Interviewer: The target is a bacterial Fe/B12 periplasmic-binding domain-containing protein, possibly just one domain of it: MNYLKGPQRIVCLTEETTELLYKFGKQDRIVGISSFTVRPNLAKKEKPIISTFVNAKIDKILALKPDLVIGFSDVQSSIAKELIKNGLNVWISNQRSVNEIKSFIYQLGSLVNAKKKC

The starting design is an 85-residue minibinder: QDYKKFVKLFEELKKEMIRLYPGDEDVDEYFDSVEGKDDSIIAGFLARAVLAWAIANGIPFDVENLTDESMEKRAKAMIESLKKQ

Modelled complex:
């Protein structure tokens, strides 16, 4: 039971979520990633690829038993709908400003550090 | 909020990515999915790409000092890096 530590099995549908988790030192929580990236990264060598940006292998995602799936934008809304229908927790962010990006970075960092001493 | 400079930078990103990865289905699919969206949505896609690029390349970012200006500077640096490939 790690409810105070936050999600332990994360599927990242976007490259920046993957890169942020690596930067936070929480890459061990990533169980699946998207294939799209502006440049090749370490995650594609280490993590199962379960989606392109707009198309997800829903059965592969379900088999990974994620406790959270993180995506971005209405572009991924059809993916989110299918994941929710299968009982998964989904966070679709939609930042459109620098301040909202700051907020997302803090929210994700807090979520995965899970206030483990609080 | 003036998103036009970020939309222009996103078009430059698209041009360079397509040049570097001609016929790549993931690249084509990504940029097709953003085509025709509102400027604010496109700016969001640019900013998140810049964030991922900066982290992947070990470029420091200071969350407290993220501004439109620093994001624009990093976007230009990302695009220049791609042009050199």
């Amino acid at each position: 039971m790690n409810y105070l530590k936050g999600p332990q099995r994360i599927v990242c549908l976007t490259e920046e979520t993957t890169e942020l988790l690596y930067k936070f030192g929480k890459q061990d929580r990533i169980v699946g990633i998207s294939s799209f990236t502006v440049r090749p990264n370490l995650a594609k060598k280490e993590k199962p690829i379960i989606s392109t940006f707009v198309n997800a292998k829903i059965d592969k995602i379900l088999a990974l038993k994620p406790d959270l799936v993180i995506g971005f934008s209405d572009v991924q809304s059809s993916i989110a709908k299918e994941l929710i229908k299968n009982g998964l927790n989904v966070w679709i962010s939609n930042q459109r400003s620098v301040n909202e990006i700051k907020s997302f970075i803090y929210q994700l960092g807090s979520l995965v550090n899970a206030k483990k001493k609080c | 909020q003036d998103y036009k400079k970020f939309v222009k930078l996103f078009e430059e990103l698209k041009k360079e990515m397509i040049r570097l990865y001609p016929g790549d289905e993931d690249v084509d699919e990504y940029f097709d999915s953003v085509e025709g969206k509102d400027d604010s949505i496109i700016a969001g896609f640019l900013a998140r790409a810049v964030l991922a690029w900066a982290i992947a390349n070990g470029i420091p970012f200071d969350v407290e000092n993220l501004t439109d200006e620093s994001m624009e500077k990093r976007a230009k640096a990302m695009i220049e890096s791609l042009k050199k490939q």

Where do they meet?

Designer: Binder helix 3 lies across target F53, F72, E16, L20 and I101. Helix 2 meets the target loops around F36 and T52 to N55, and a binder loop reaches target K102. All structures and binding outcomes here are computed, and none rests on a measurement.

Interviewer: Each mutant is compared with the parent, the best design so far. What does L13->M/Y30->S/T67->F do?

Designer: It is predicted to bind far more weakly, with no reliable docked arrangement. In helix 2, serine removes the ring that rests against target F36 and F53. That is a plausible cause, since binder L13 and T67 only graze the target, but the changes aren't separated.

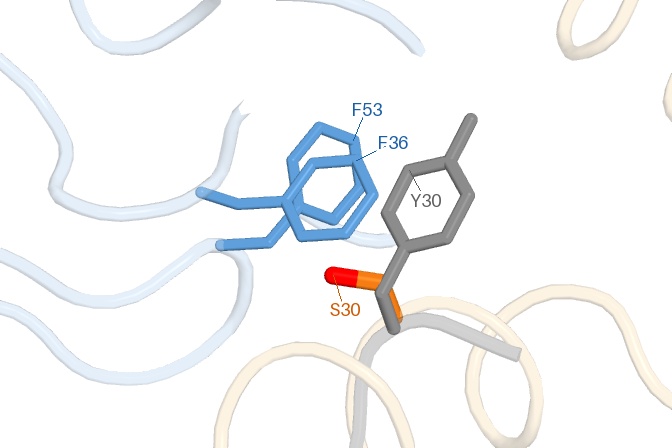
Y30->S laid onto the parent's pose, with the old side chain gray, the new one orange and target F36 and F53 blue. The close-ups each come from a single predicted structure, whose polar contacts are dashed; the text counts only contacts that most of the models share.

Interviewer: And E29->I/M78->T?

Designer: Predicted binding is much weaker, and the placement is uncertain. Isoleucine cannot make the side-chain hydrogen bonds that E29, in helix 2, offers target T52 and N55. Binder M78, in helix 4, only brushes target V38.

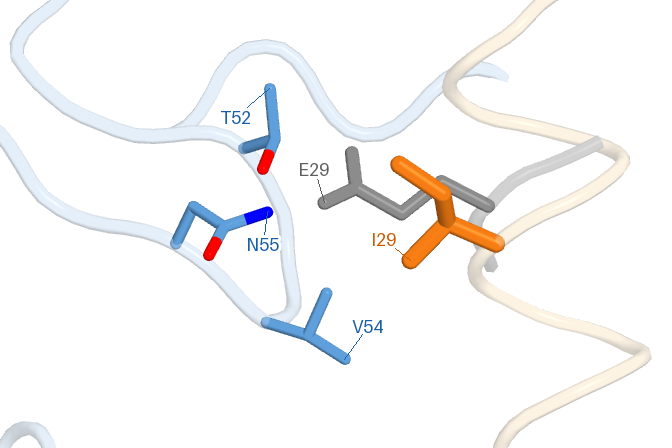
E29->I beside target T52, V54 and N55.

Interviewer: What about A52->M/F61->Q/M78->D?

Designer: This mutant is predicted to bind more weakly. In helix 3, M52 still touches target E15 and E16, but loop residue 61 lets go of target K23, and binder M17 leaves target F36 and V38. Any of the changes could contribute.

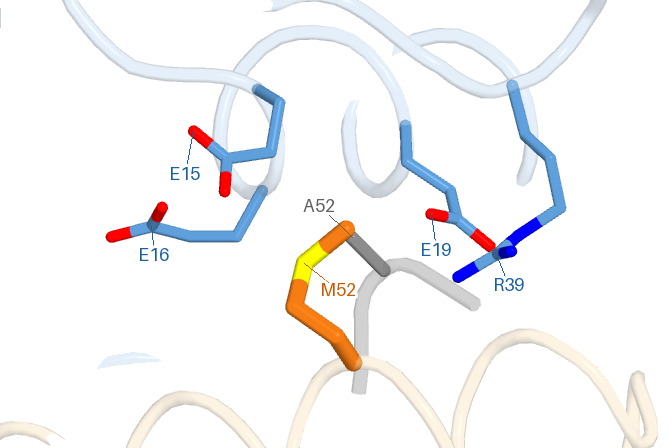
A52->M among target E15, E16, E19 and R39.

Interviewer: How does L13->Y/L51->I fare?

Designer: It is predicted to bind more tightly and becomes the parent. Position 51, in helix 3, keeps target L20 and trades target I105 for E16. Y13, in helix 1, skims target E15 and F36. Meanwhile target R39 gains packing from binder Y21 and a salt bridge from binder D24, so the benefit may be partly indirect.

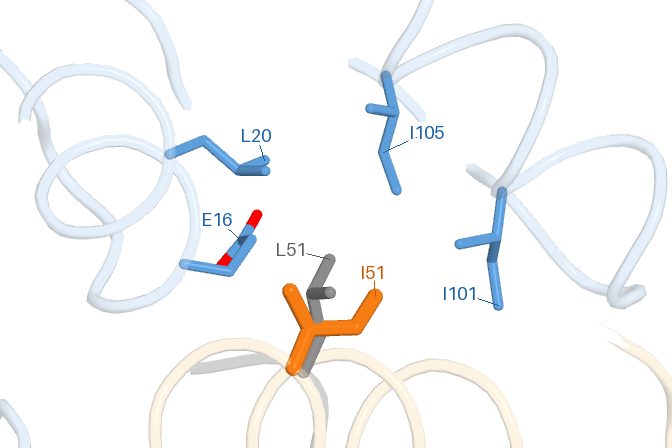
L51->I with target E16, L20, I101 and I105.

Interviewer: What happens with R48->A alone?

Designer: Predicted binding tightens, and the change is carried forward. This helix 3 arginine has a salt bridge to target E16 and leans on target F72, while alanine keeps only a contact with E16. Binder E29 and L66 gain hydrogen bonds to the target's F53 backbone and K102, respectively. Perhaps removing bulk lets the binder settle better, outweighing the salt bridge.

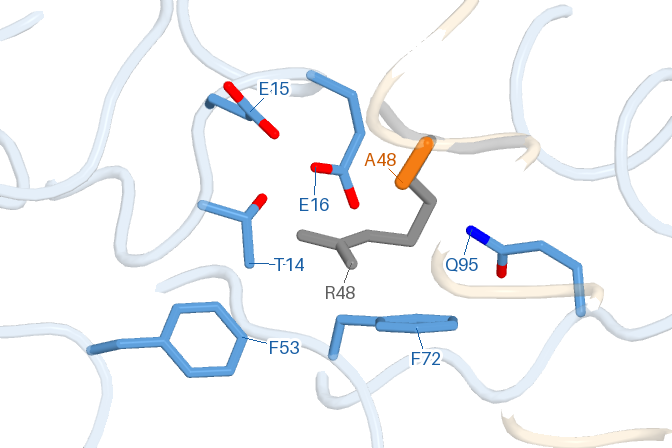
R48->A near target E15, E16, F53, F72 and Q95.

Interviewer: And Y21->K/D24->W/A48->H?

Designer: The prediction is far weaker binding. Binder H48 hydrogen-bonds to target E16 and Q95, but loop positions 21 and 24 both release target R39, and binder E29 loses its bonds to the target backbone. The new bonds apparently cannot compensate.

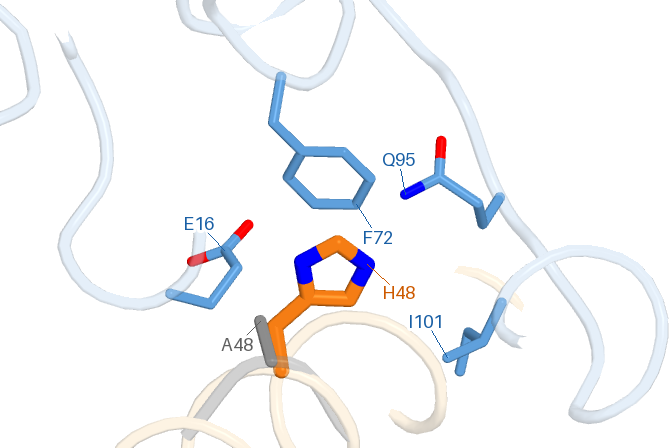
A48->H facing target E16, F72, Q95 and I101.

Interviewer: What does I41->F give?

Designer: Predicted binding is about the same, so the parent stays. In helix 3, phenylalanine keeps target R96 and adds target F72, S73 and V75. Losses elsewhere, including binder S40's hydrogen bond to that arginine, may cancel the gain.

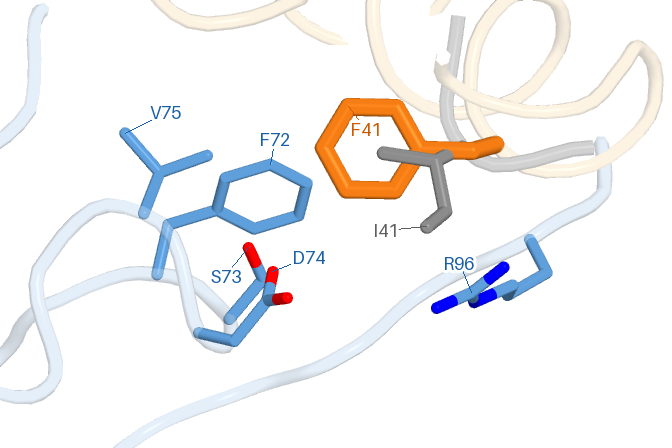
I41->F alongside target F72, S73, D74, V75 and R96.

Interviewer: How about Y13->S?

Designer: It is predicted to bind much more weakly. Losing tyrosine's faint contacts with target E15 and F36 hardly explains that. Binder E29 and L66 also lose backbone-mediated hydrogen bonds, so the ring may support the binder's shape or seating.

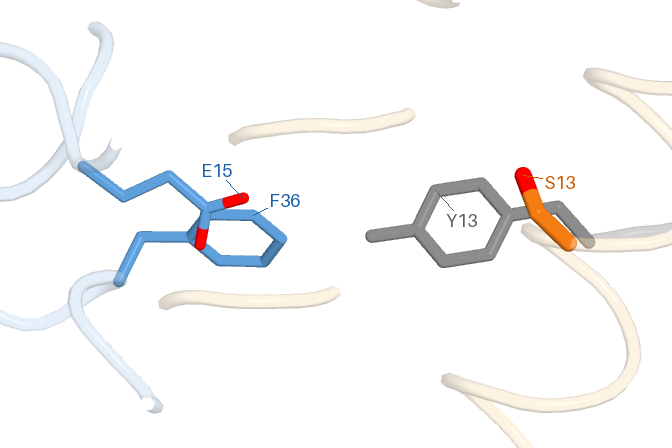
Y13->S near target E15 and F36.

Interviewer: And F45->W/A52->H?

Designer: Far weaker binding is predicted, without a dependable pose. In the parent's helix 3, F45 nestles among target F53, F72, S73 and V75, and A52 sits against target E15, E16 and E19. Either larger replacement could crowd its site.

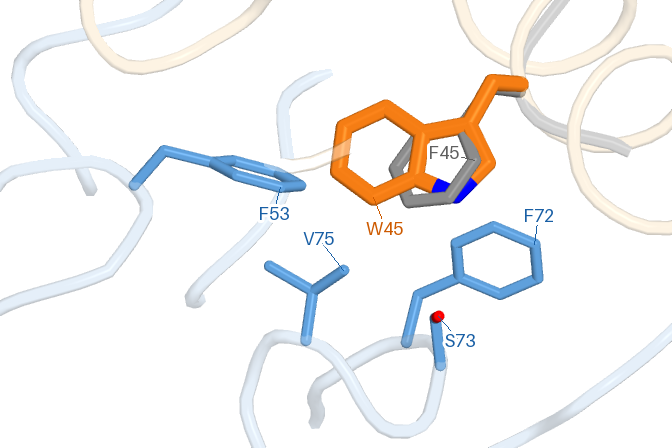
F45->W laid onto the parent's pose, among target F53, F72, S73 and V75.

Interviewer: What comes of A52->Y/E64->A?

Designer: This is also predicted to bind far more weakly, and no clear pose emerges. Loop residue E64 bonds to target K102 through its backbone, which alanine retains, so suspicion falls on fitting tyrosine into the space of binder A52.

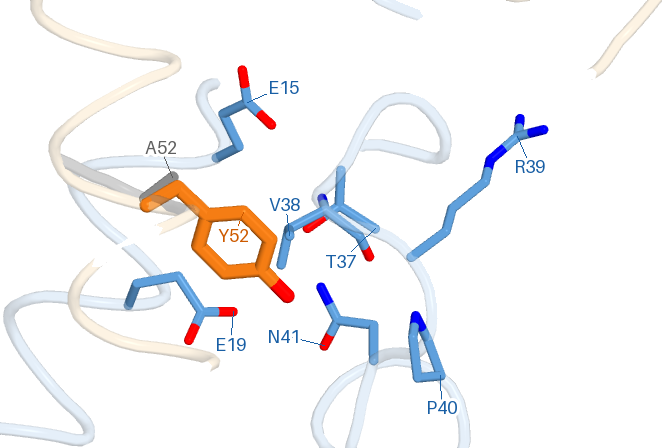
A52->Y overlaid on the parent's pose, near target E15, E19, V38 and R39.

Interviewer: What about V27->E/S40->Q?

Designer: Predicted binding weakens sharply, leaving the pose unresolved. Glutamine may be too long to reproduce the hydrogen bond from S40, in helix 3, to target R96. V27 has little target contact, but a charge there could disturb helix 2's packing.

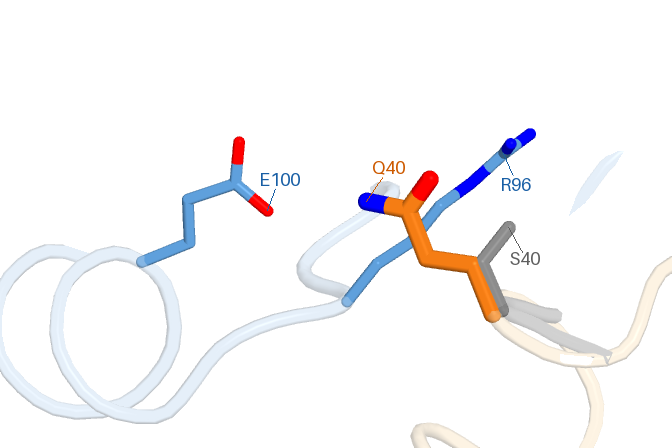
S40->Q placed on the parent's pose, beside target R96 and E100.

Interviewer: And Y13->I/K37->R/L66->M?

Designer: It is predicted to bind more weakly. In the binder's loops, R37 preserves the salt bridge to target D74, while M66 adds target V98 but loses the backbone hydrogen bond to target K102. Binder position 13 also loses its ring and its light contacts, which may matter too.

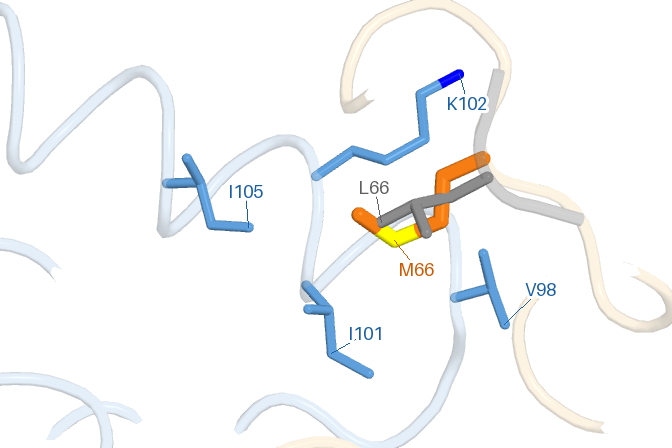
L66->M with target V98, I101, K102 and I105.

Interviewer: How does Y3->V/A48->I/F61->Y compare?

Designer: Much weaker binding is expected. Binder I48 adds target F72, Y61 keeps target I105, and helix 1 position 3 loses a glancing contact with target R96. The binder's Y21 and D24 come off target R39, possibly because bulk at 48 shifts the binder.

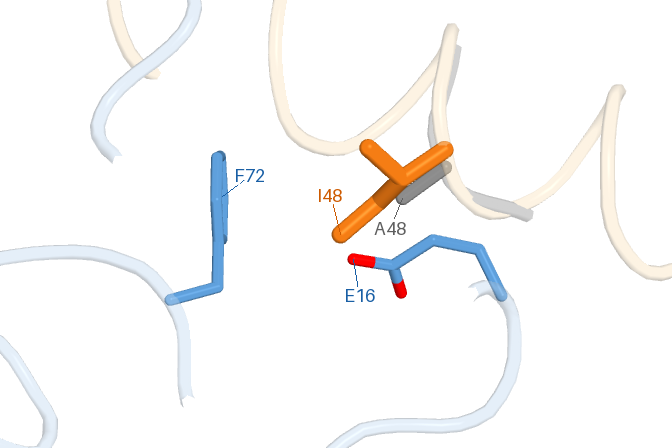
A48->I against target E16 and F72.

Interviewer: What does I41->S/A52->I do?

Designer: It is predicted to bind far more weakly, with no trustworthy placement. Serine offers target R96 less surface, and branched isoleucine may crowd target E15, E16 and E19.

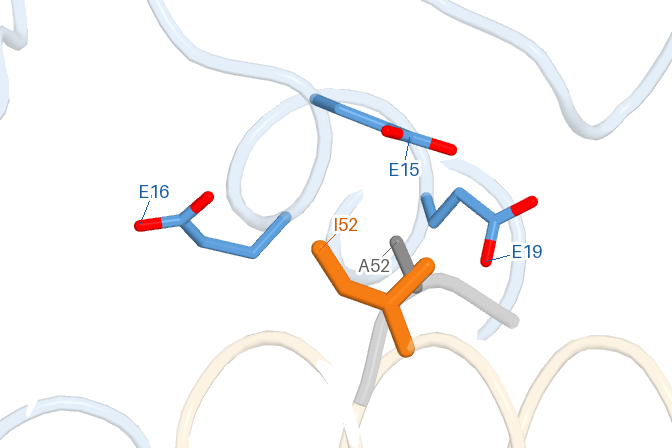
A52->I facing target E15, E16 and E19.

Interviewer: And F45->Y/A52->H/V63->Y?

Designer: Again predicted binding is far weaker, and the pose is in doubt. All three enlarge side chains already in contact, including loop residue V63 against target K102, I105 and Y106. Crowding is plausible, though its source can't be singled out.

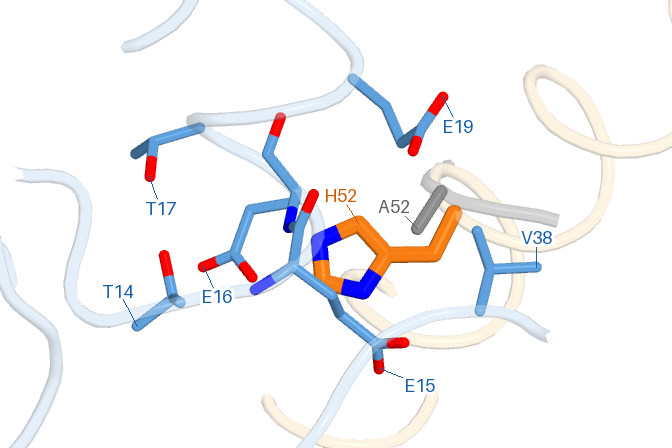
A52->H laid onto the parent's pose, near target E15, E16, E19 and V38.

Interviewer: What about Y30->M/D68->F?

Designer: The mutant is predicted to bind much more weakly. Binder M30 still touches target F36 and F53, and position 68, in helix 4, still grazes target V98, so local contacts explain little. Binder E29 loses its bonds to the target backbone, suggesting helix 2 sits differently.

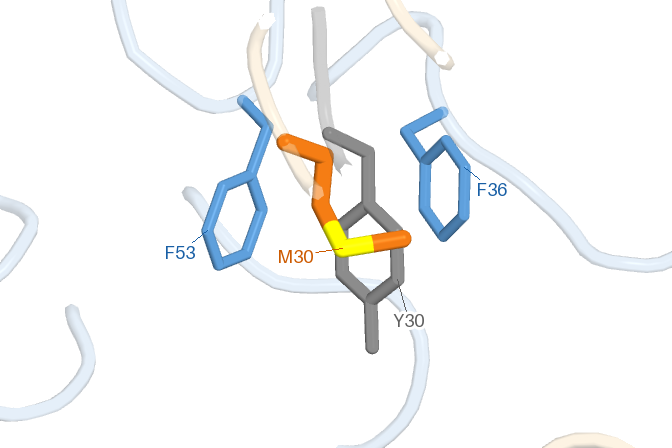
Y30->M beside target F36 and F53.

Interviewer: And L20->V/I41->F/A47->L?

Designer: It is predicted to bind more tightly, and all three changes are kept. In helix 3, L47 meets target S97 and V98 instead of I101, and F41 lies against target D74 as well as R96. Binder M71 also reaches target V98, while V20, in helix 1, makes no lasting contact. I41->F alone is neutral, so the gain seems to need at least one of its companions.

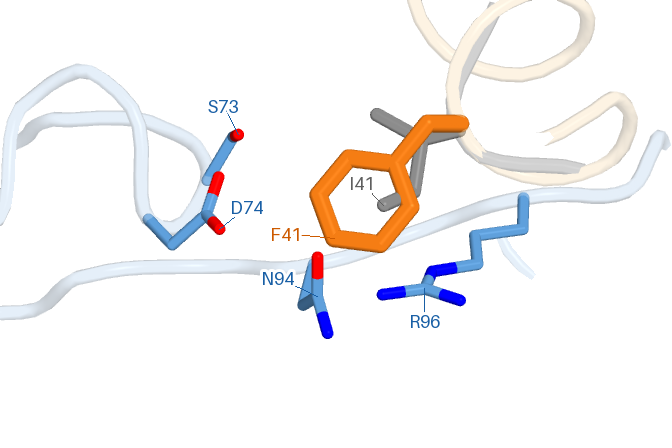
I41->F with target S73, D74, N94 and R96.

Interviewer: Which design is best overall?

Designer: That one, carrying L13->Y/L20->V/I41->F/A47->L/R48->A/L51->I. It has a confidently modelled interface and is predicted to bind far more tightly than the start: QDYKKFVKLFEEYKKEMIRVYPGDEDVDEYFDSVEGKDDSFIAGFLLAAVIAWAIANGIPFDVENLTDESMEKRAKAMIESLKKQ

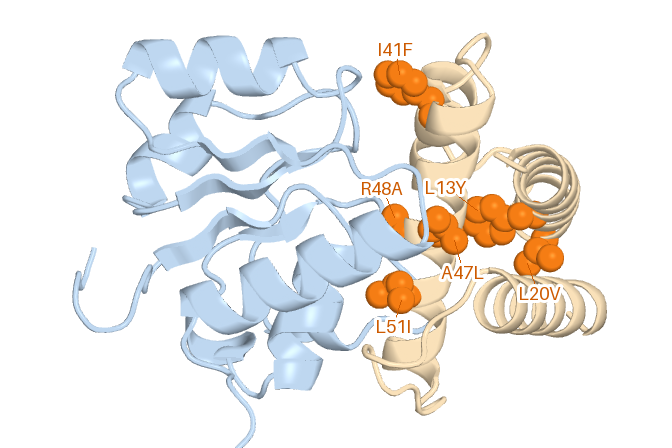
The final complex, with the target pale blue, the binder pale orange and side chains that differ from the start as orange spheres.

Interviewer: What does this target want from a binder?

Designer: The predictions favor a closely fitted, largely nonpolar helix 3: F45 against target F53 and F72, I51 and I55 against target L20, and alanines at 48 and 52 facing the target's glutamates. Leucine at 47 suits target V98, at least in combination.

Around that core, they favor an aromatic at binder 30 for target F36 and F53, and a hydrogen-bonding glutamate at 29 for target T52 to N55. The best model also holds target R39 with binder Y21 and D24, target R96 with binder S40, and target K102 with loop backbone.

They argue against shrinking binder Y13, despite its scant contact, and against bulk at 48. Enlarging 45 or 52 also looks unfavorable, though that evidence comes only from combined changes.